Designing a minibinder for a Bacillales NUDIX hydrolase

The target is a NUDIX hydrolase from Bacillales, or possibly one domain of it. Its site is a set of strands and the loops around them, offering a mix of hydrophobic and polar groups.

Target sequence: MFKHTTCLIKNNDRFLLLNRNKQPSMGVWNGVGGKIEENETPEECVIRETYEETGIHLENVTYVGNVVLESEYGSSGIYVFISEISDGIQLKTPVNIEEGILDWKSIEWILDENNQGIISHLKRYLPLILEGKYGLEHIFYYNGHSILDYKSIVISKNEIHKKYKI

Starting binder, 86 residues: MSEEFEELLERIDDYYIEKFGEELLLKYFNEAVEEEPDFDPDSLMDMILVYLKVVDKFGSLEDDDEKKELKNELFEFYVEGVFFGR

Co-folded model of the target and the binder:
Amino acid sequence: MFKHTTCLIKNNDRFLLLNRNKQPSMGVWNGVGGKIEENETPEECVIRETYEETGIHLENVTYVGNVVLESEYGSSGIYVFISEISDGIQLKTPVNIEEGILDWKSIEWILDENNQGIISHLKRYLPLILEGKYGLEHIFYYNGHSILDYKSIVISKNEIHKKYKI
Amino acid sequence: MSEEFEELLERIDDYYIEKFGEELLLKYFNEAVEEEPDFDPDSLMDMILVYLKVVDKFGSLEDDDEKKELKNELFEFYVEGVFFGR
């Protein structure tokens, strides 16, 4: 059971990202999310964290897969969700929050090969999600700060049912 | 650096000082720092990586619950740094 979630909040061709103001990942743009609380499902965590960080009440979230860190020190992962929100839900950005800065970022900006302001693993798995390739586990092999390798695998039917309990 | 992380480092120091003495802990810490390029003691991530190396230099036996807990807590800071930047 993973301990964290992230949510890719989409409106048209933009995602709502957070640039956190505390180490160790300070100064990069990433999805909203956080730690799953006791007696909380991953879906409930995504909805709670999104409201706490953005003030947006997500009505629907879709589980799209996992991101896994592998290192010589151990393995861990996050549950990844997507939610499309309508133009009627307006959050003017950029906006300062306690955790950092929220801003709507275009998909073109996120995936620009020269963009070093976005968390690196997001650039690798987001294109697959945009193509509708869900139910994948995106495995990143780390040495310290650096990604050494990446692969994706299909999550078994049994693991999907167990991990995010619809 | 967060108070929670600093408290974790103190607990790790205390554990290894009690088991092996301060001199060996300092030796392994200095070796780990030397192995980390451009080490910045104000960087949370650099300090996490140094302490992961220190724990590894002492080796890992599965029999000690306190050692296992400290290592797991340290690893969770690494995971959060990689995924979210806390």

The binder meets the site mainly through its third and fourth helices. All structures and outcomes here are computed, so every statement about binding is a prediction rather than a measurement. Each candidate is compared with the baseline, the best design so far, and mutations always refer to the binder.

1. Problem: With Leu52 to Pro and Phe84 to Pro, is the candidate predicted to bind worse? Solution: Yes, far worse, and no reliable complex emerges. In the baseline, Leu52 in helix 3 rests against target Tyr73. Phe84 in helix 4 lies among target His4, Thr5 and Ile78 and makes a backbone hydrogen bond to target Arg20. Proline lacks an amide hydrogen and tends to distort helices, so either mutation could be responsible.

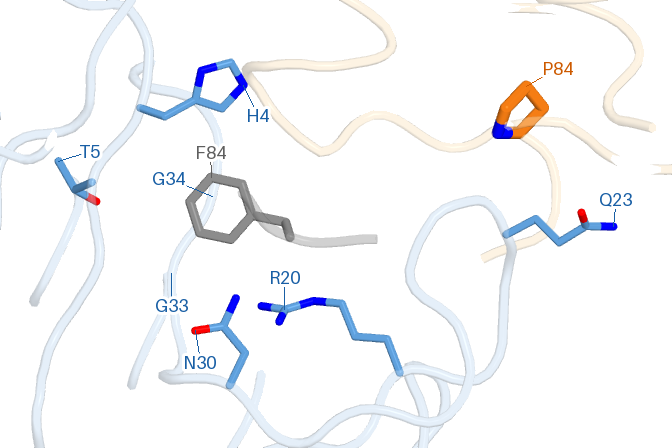
Phe84 to Pro, overlaid on the baseline pose near target His4, Thr5 and Arg20, with the old side chain gray, the new one orange and target residues blue. The close-ups each come from a single predicted structure, whose polar contacts are dashed; the text goes by what most predictions agree on, which may be fewer bonds.

2. Problem: True or false: Phe75 to Met, Val79 to Trp, Glu80 to Lys and Val82 to Gln together cost predicted binding. Solution: True, a great deal, leaving the pose uncertain. In the baseline, binder Phe75 and Val82 flank target Leu69, Val79 touches target Ser76, and Glu80 hydrogen-bonds to target His4. Added bulk, reversed charge and a polar group at a hydrophobic contact may all disturb this face of helix 4.

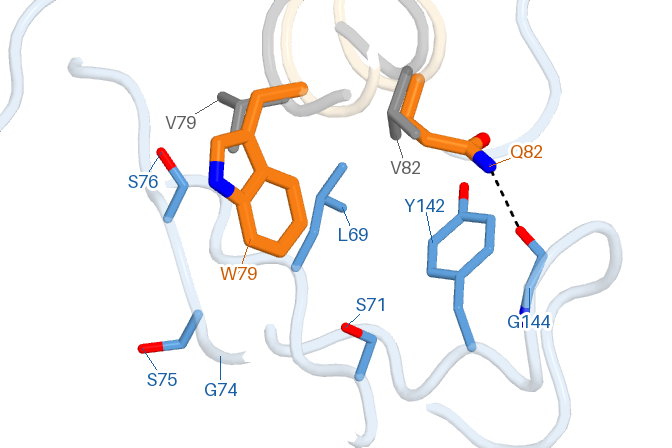
Val82 to Gln and Val79 to Trp, with target Leu69, Ser76 and Tyr142.

3. Problem: What is the predicted verdict on Glu76 to Asp? Solution: Neutral, so the baseline stays. In helix 4, binder Glu76 only grazes target Lys3, whereas Asp forms salt bridges with target Lys3 and Lys35. These bring no clear benefit, perhaps because water competes well for such charges.

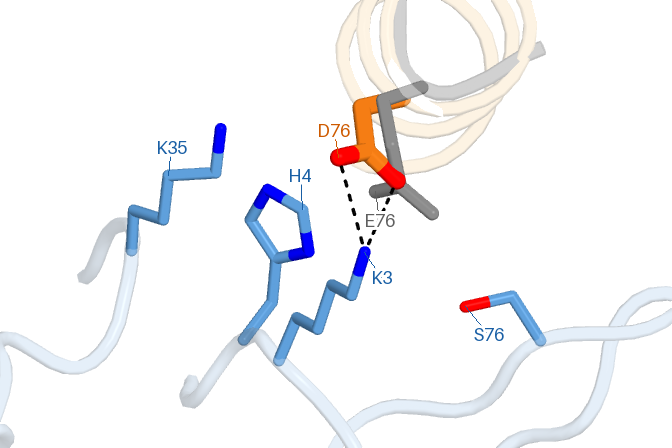
Glu76 to Asp, with target Lys3, His4, Lys35 and Ser76.

4. Problem: Is the candidate with Met45 to Leu and Phe84 to Leu expected to bind worse? Solution: No, about equally, and it is not kept. Leu45 in helix 3 retains target His145 but leaves Pro24. Leu84 retains target His4 and Ile78, and its backbone bond moves from target Arg20 to Asn30. Binder Phe83 reaches target Tyr142 while Glu80 loses its hydrogen bond, so gains and losses may cancel.

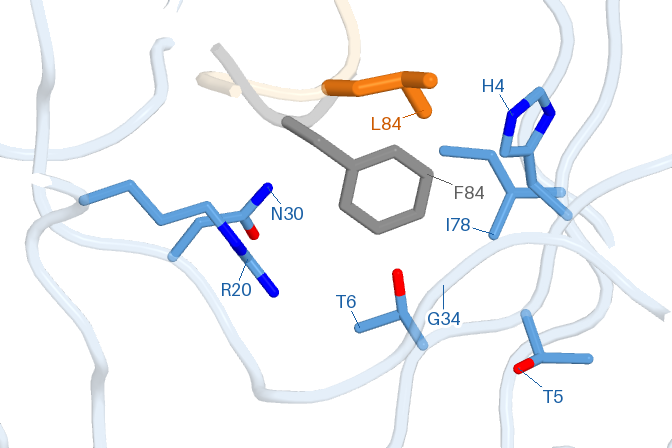
Phe84 to Leu, with target His4, Arg20, Asn30 and Ile78.

5. Problem: True or false: Phe77 to Tyr costs predicted binding. Solution: False; binding is retained without improving, and the baseline stands. Either ring in helix 4 merely brushes target Pro24, so the added hydroxyl seems to find no partner. Contacts lost elsewhere, including the bond from binder Glu80 to target His4, make little difference.

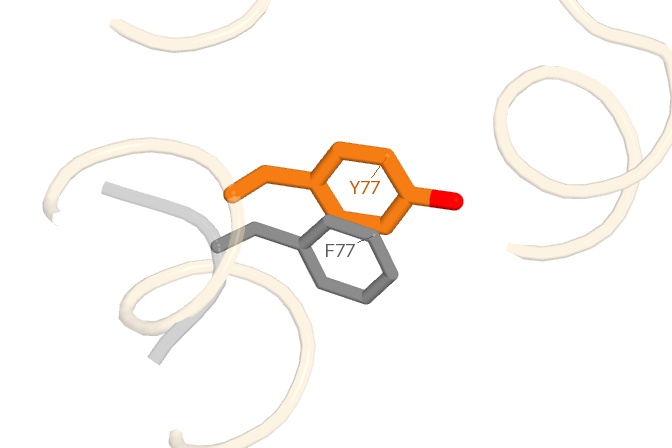
Phe77 to Tyr, with no target residue close enough to be drawn.

6. Problem: What is the predicted verdict on Phe83 to Ser? Solution: Detrimental. The Phe ring in helix 4 sits against target Val67, Val68, Leu69, Gly77 and Ile78, and of these Ser reaches only Ile78. The backbone keeps its bond to target Asn30 and adds one to His121, but this apparently cannot replace the burial of a large hydrophobic side chain. Binder Phe75 and Tyr78 also lose touch with target Leu69.

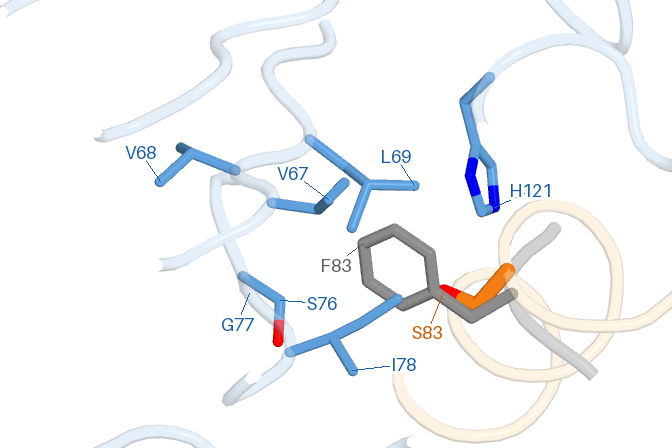
Phe83 to Ser, with target Val67, Leu69, Ile78 and His121.

7. Problem: With Met45 to His, Leu49 to Thr, Leu52 to Ile and Gly81 to Leu, is binding predicted to worsen? Solution: Yes. His45 exchanges target Pro24 and His145 for Gly144, while Thr49 leaves target Gly144 and His145 to hydrogen-bond with Tyr73. Ile52 stays against that tyrosine. Leu81 touches target Pro24 and His145, but the backbone bond from Gly81 to target Ser25 is gone. A more polar helix 3 may fit these loops less well, though no mutation is isolated.

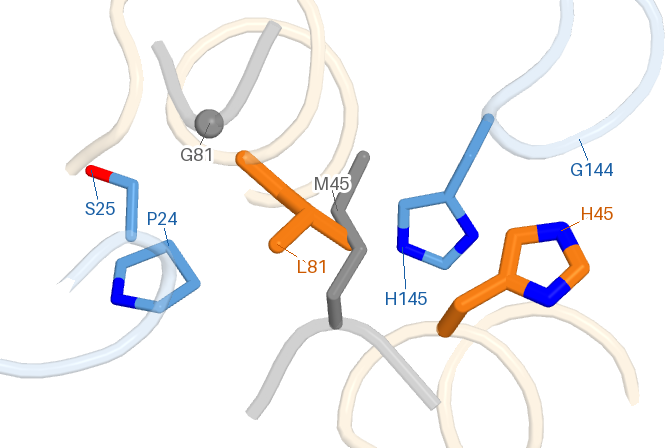
Met45 to His and Gly81 to Leu, with target Pro24, Ser25, Gly144 and His145.

8. Problem: True or false: Met45 to Leu alone costs predicted binding. Solution: False; it gains binding and becomes the baseline. Leu again keeps target His145 and gives up Pro24. Binder Lys53 and Asp56 now meet target Tyr73, and binder Glu76 hydrogen-bonds to target Ser76, although Glu80 loses its bond to target His4. The shorter, less flexible side chain may let the helices settle better against the site.

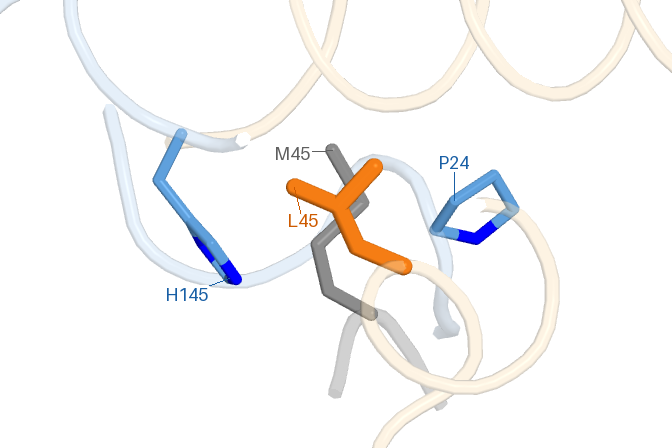
Met45 to Leu, with target Pro24 and His145.

9. Problem: What is the predicted verdict on Glu76 to Asp in this baseline? Solution: Detrimental. Asp again pairs with target Lys3 and Lys35, but now it sacrifices a hydrogen bond to target Ser76. Binder Val79 also loses target Leu69 and Gly77, and Lys53 loses target Tyr73. The mutation that is neutral in candidate 3 probably hurts here because the longer Glu now has a useful contact to lose.

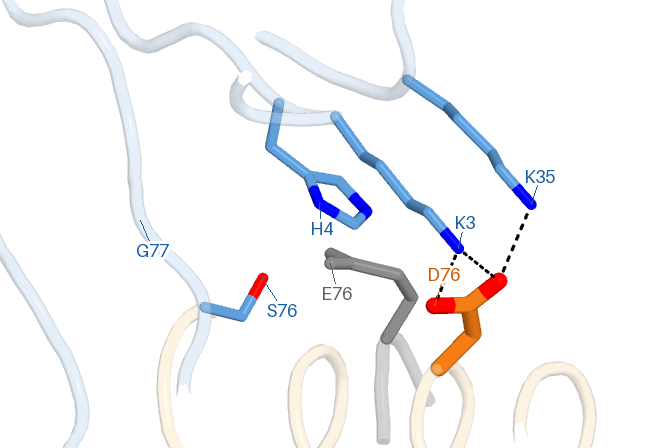
Glu76 to Asp, with target Lys3, Lys35 and Ser76.

10. Problem: Is the candidate with Leu44 to His, Tyr78 to Thr, Phe83 to Trp and Phe84 to Asn expected to bind worse? Solution: Yes, far worse, with no dependable placement on the target. In the baseline, Leu44 touches target Pro24, and binder Tyr78 lies against target Leu69 while bonding to the backbone of Gly144. Phe83 covers the hydrophobic patch, and Phe84 adjoins target His4, Thr6 and Ile78. Thr and Asn remove rings and Trp may be too large, but their effects cannot be separated.

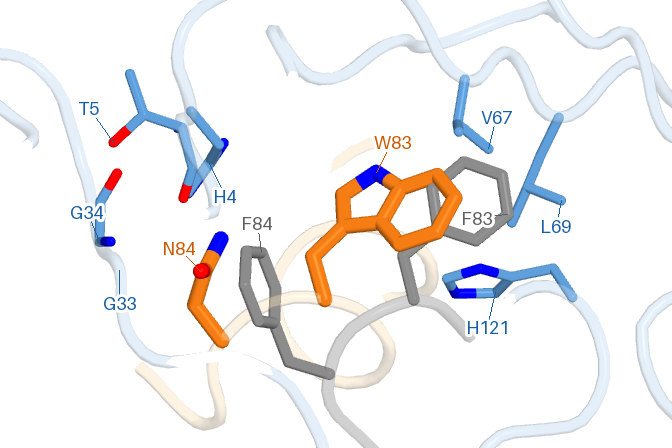
Phe83 to Trp and Phe84 to Asn, with target His4, Val67, Leu69 and His121.

11. Problem: True or false: Phe75 to Leu with Phe84 to Leu costs predicted binding. Solution: False; the pair gains binding and is carried forward. Binder Leu75 keeps target Gly74, Ser75 and Ser76 but leaves Leu69 and Tyr73, and binder Lys71 now touches that tyrosine. Leu84 keeps target His4, gives up Thr6 and Ile78, and gains a backbone bond to Arg20, which binder Arg86 also meets. Smaller hydrophobic side chains may make room for their neighbours, though neither mutation can claim the gain alone.

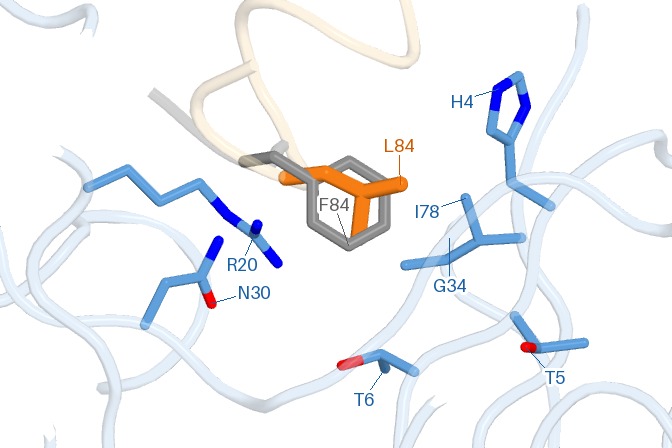
Phe84 to Leu, with target His4, Thr6, Arg20 and Ile78.

12. Problem: What is the predicted verdict on Ala32 to Ser, Lys53 to Arg, Ser60 to Lys and Gly81 to Val? Solution: Beneficial, and all are carried forward. Lys53 in helix 3 only skims target Tyr73, whereas Arg lies against it and forms a hydrogen bond, as suits a flat guanidinium group. Binder positions 32 and 60 have no lasting target contact before or after, and Val81 just reaches target Lys22. Binder Glu80 regains its bond to target His4. Arg53 is a plausible contributor, but it is not tested alone.

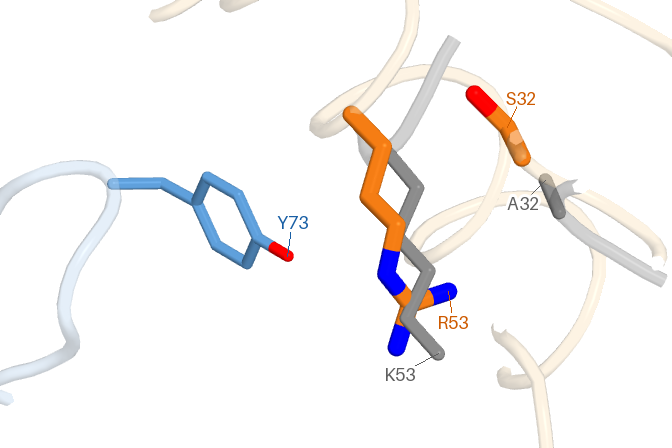
Lys53 to Arg and Ala32 to Ser, with target Tyr73.

13. Problem: With Asp46 to Tyr, Asp56 to Glu, Glu76 to Trp and Leu84 to Phe, is binding predicted to worsen? Solution: Yes, greatly, and the pose becomes unreliable. In the baseline, Asp46 hydrogen-bonds to target His145, Asp56 touches target Tyr73, and binder Glu76 bonds to target His4 and Ser76. Earlier baselines accommodate Phe84 beside target His4, so large rings replacing the hydrogen-bonding acids are the likelier cause.

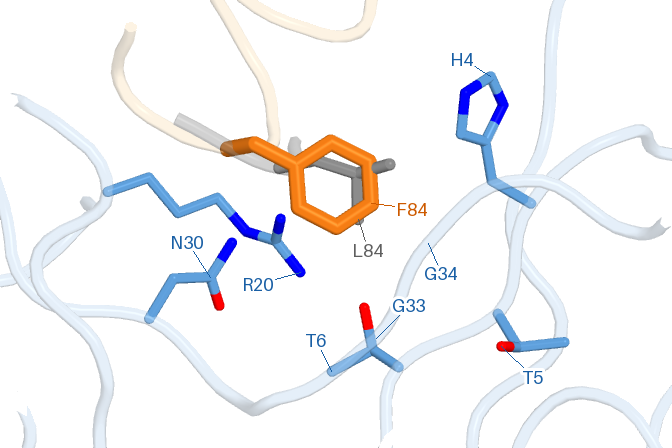
Leu84 to Phe, with target His4, Thr5, Thr6 and Arg20.

14. Problem: True or false: Asp46 to Tyr, Arg53 to Tyr, Leu75 to Gln and Tyr78 to Phe together cost predicted binding. Solution: True, heavily, and no convincing complex forms. The mutations remove the groups bonding to target His145 and Tyr73, along with the hydroxyl of binder Tyr78 that reaches the backbone of target Gly144. Gln also makes the position beside target Gly74 polar. Asp46 to Tyr is shared with candidate 13, which makes it suspect without proving it responsible.

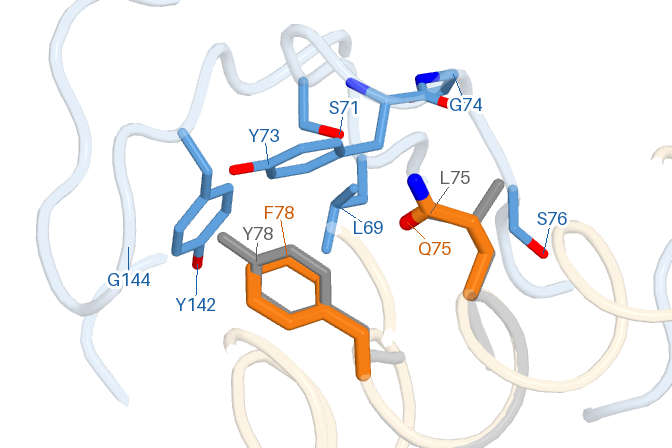
Tyr78 to Phe and Leu75 to Gln, overlaid on the baseline pose with target Leu69, Tyr73, Gly74 and Gly144.

15. Problem: What is the predicted verdict on Glu4 to Asp, Leu45 to Ser, Phe83 to Val and Leu84 to Met? Solution: Detrimental. In helix 1, binder Asp4 loses the salt bridge that Glu makes with target Lys35. Ser45 stays by target His145 and adds a hydrogen bond. Met84 gains target Gly33 and Ile78 and shifts its backbone bond from Arg20 to Asn30. Val83 adds a backbone bond to target His121 but no longer reaches Val68, Phe140 or Tyr142. This resembles candidate 6, although the other mutations may share the blame.

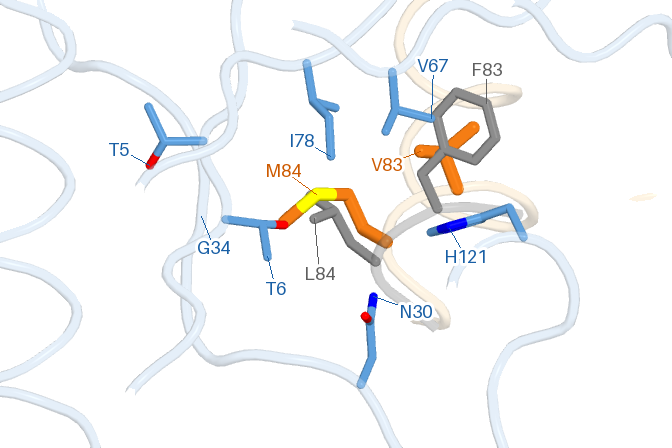
Phe83 to Val and Leu84 to Met, with target Asn30, Val67, Ile78 and His121.

The best design overall is candidate 12, which has a confidently modelled interface and is predicted to bind far better than the start. It carries Ala32 to Ser, Met45 to Leu, Lys53 to Arg, Ser60 to Lys, Phe75 to Leu, Gly81 to Val and Phe84 to Leu.

Final sequence: MSEEFEELLERIDDYYIEKFGEELLLKYFNESVEEEPDFDPDSLLDMILVYLRVVDKFGKLEDDDEKKELKNELLEFYVEVVFLGR

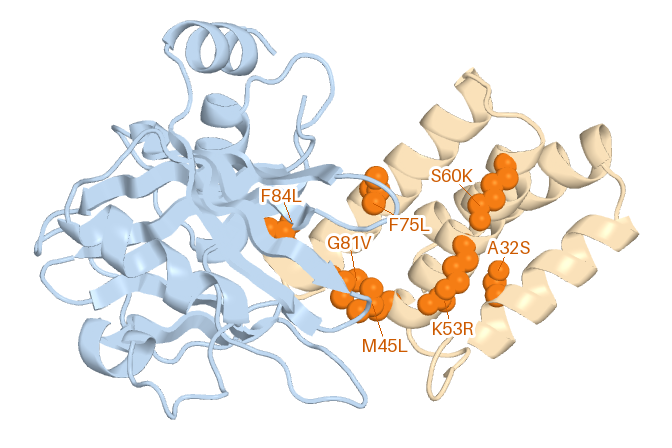
The whole final complex, with the target pale blue, the binder pale orange and side chains that differ from the start as orange spheres.

The predictions favor a binder anchored by Phe83, whose ring spans target Val67, Leu69, Ile78, His121, Phe140 and Tyr142. Around it they favor medium hydrophobic side chains: Leu45 against target His145, Leu75 and Leu84 as a pair, and Val79 and Val82 along the strands. Binder Tyr78 offers a ring to target Leu69 and a hydroxyl to Gly144, while Leu52 and Arg53 meet target Tyr73. Among the polar contacts, Glu76 has the reach for target Ser76 and His4, and the best design also keeps Glu80 by target His4, Asp46 by His145 and Glu4 by Lys35.

The predictions argue against shrinking Phe83, or shortening Glu76 for the sake of salt bridges. With less certainty, since these mutations come in groups, they also disfavor prolines in the contacting helices, polar residues at the hydrophobic positions and large rings in place of the hydrogen-bonding acids.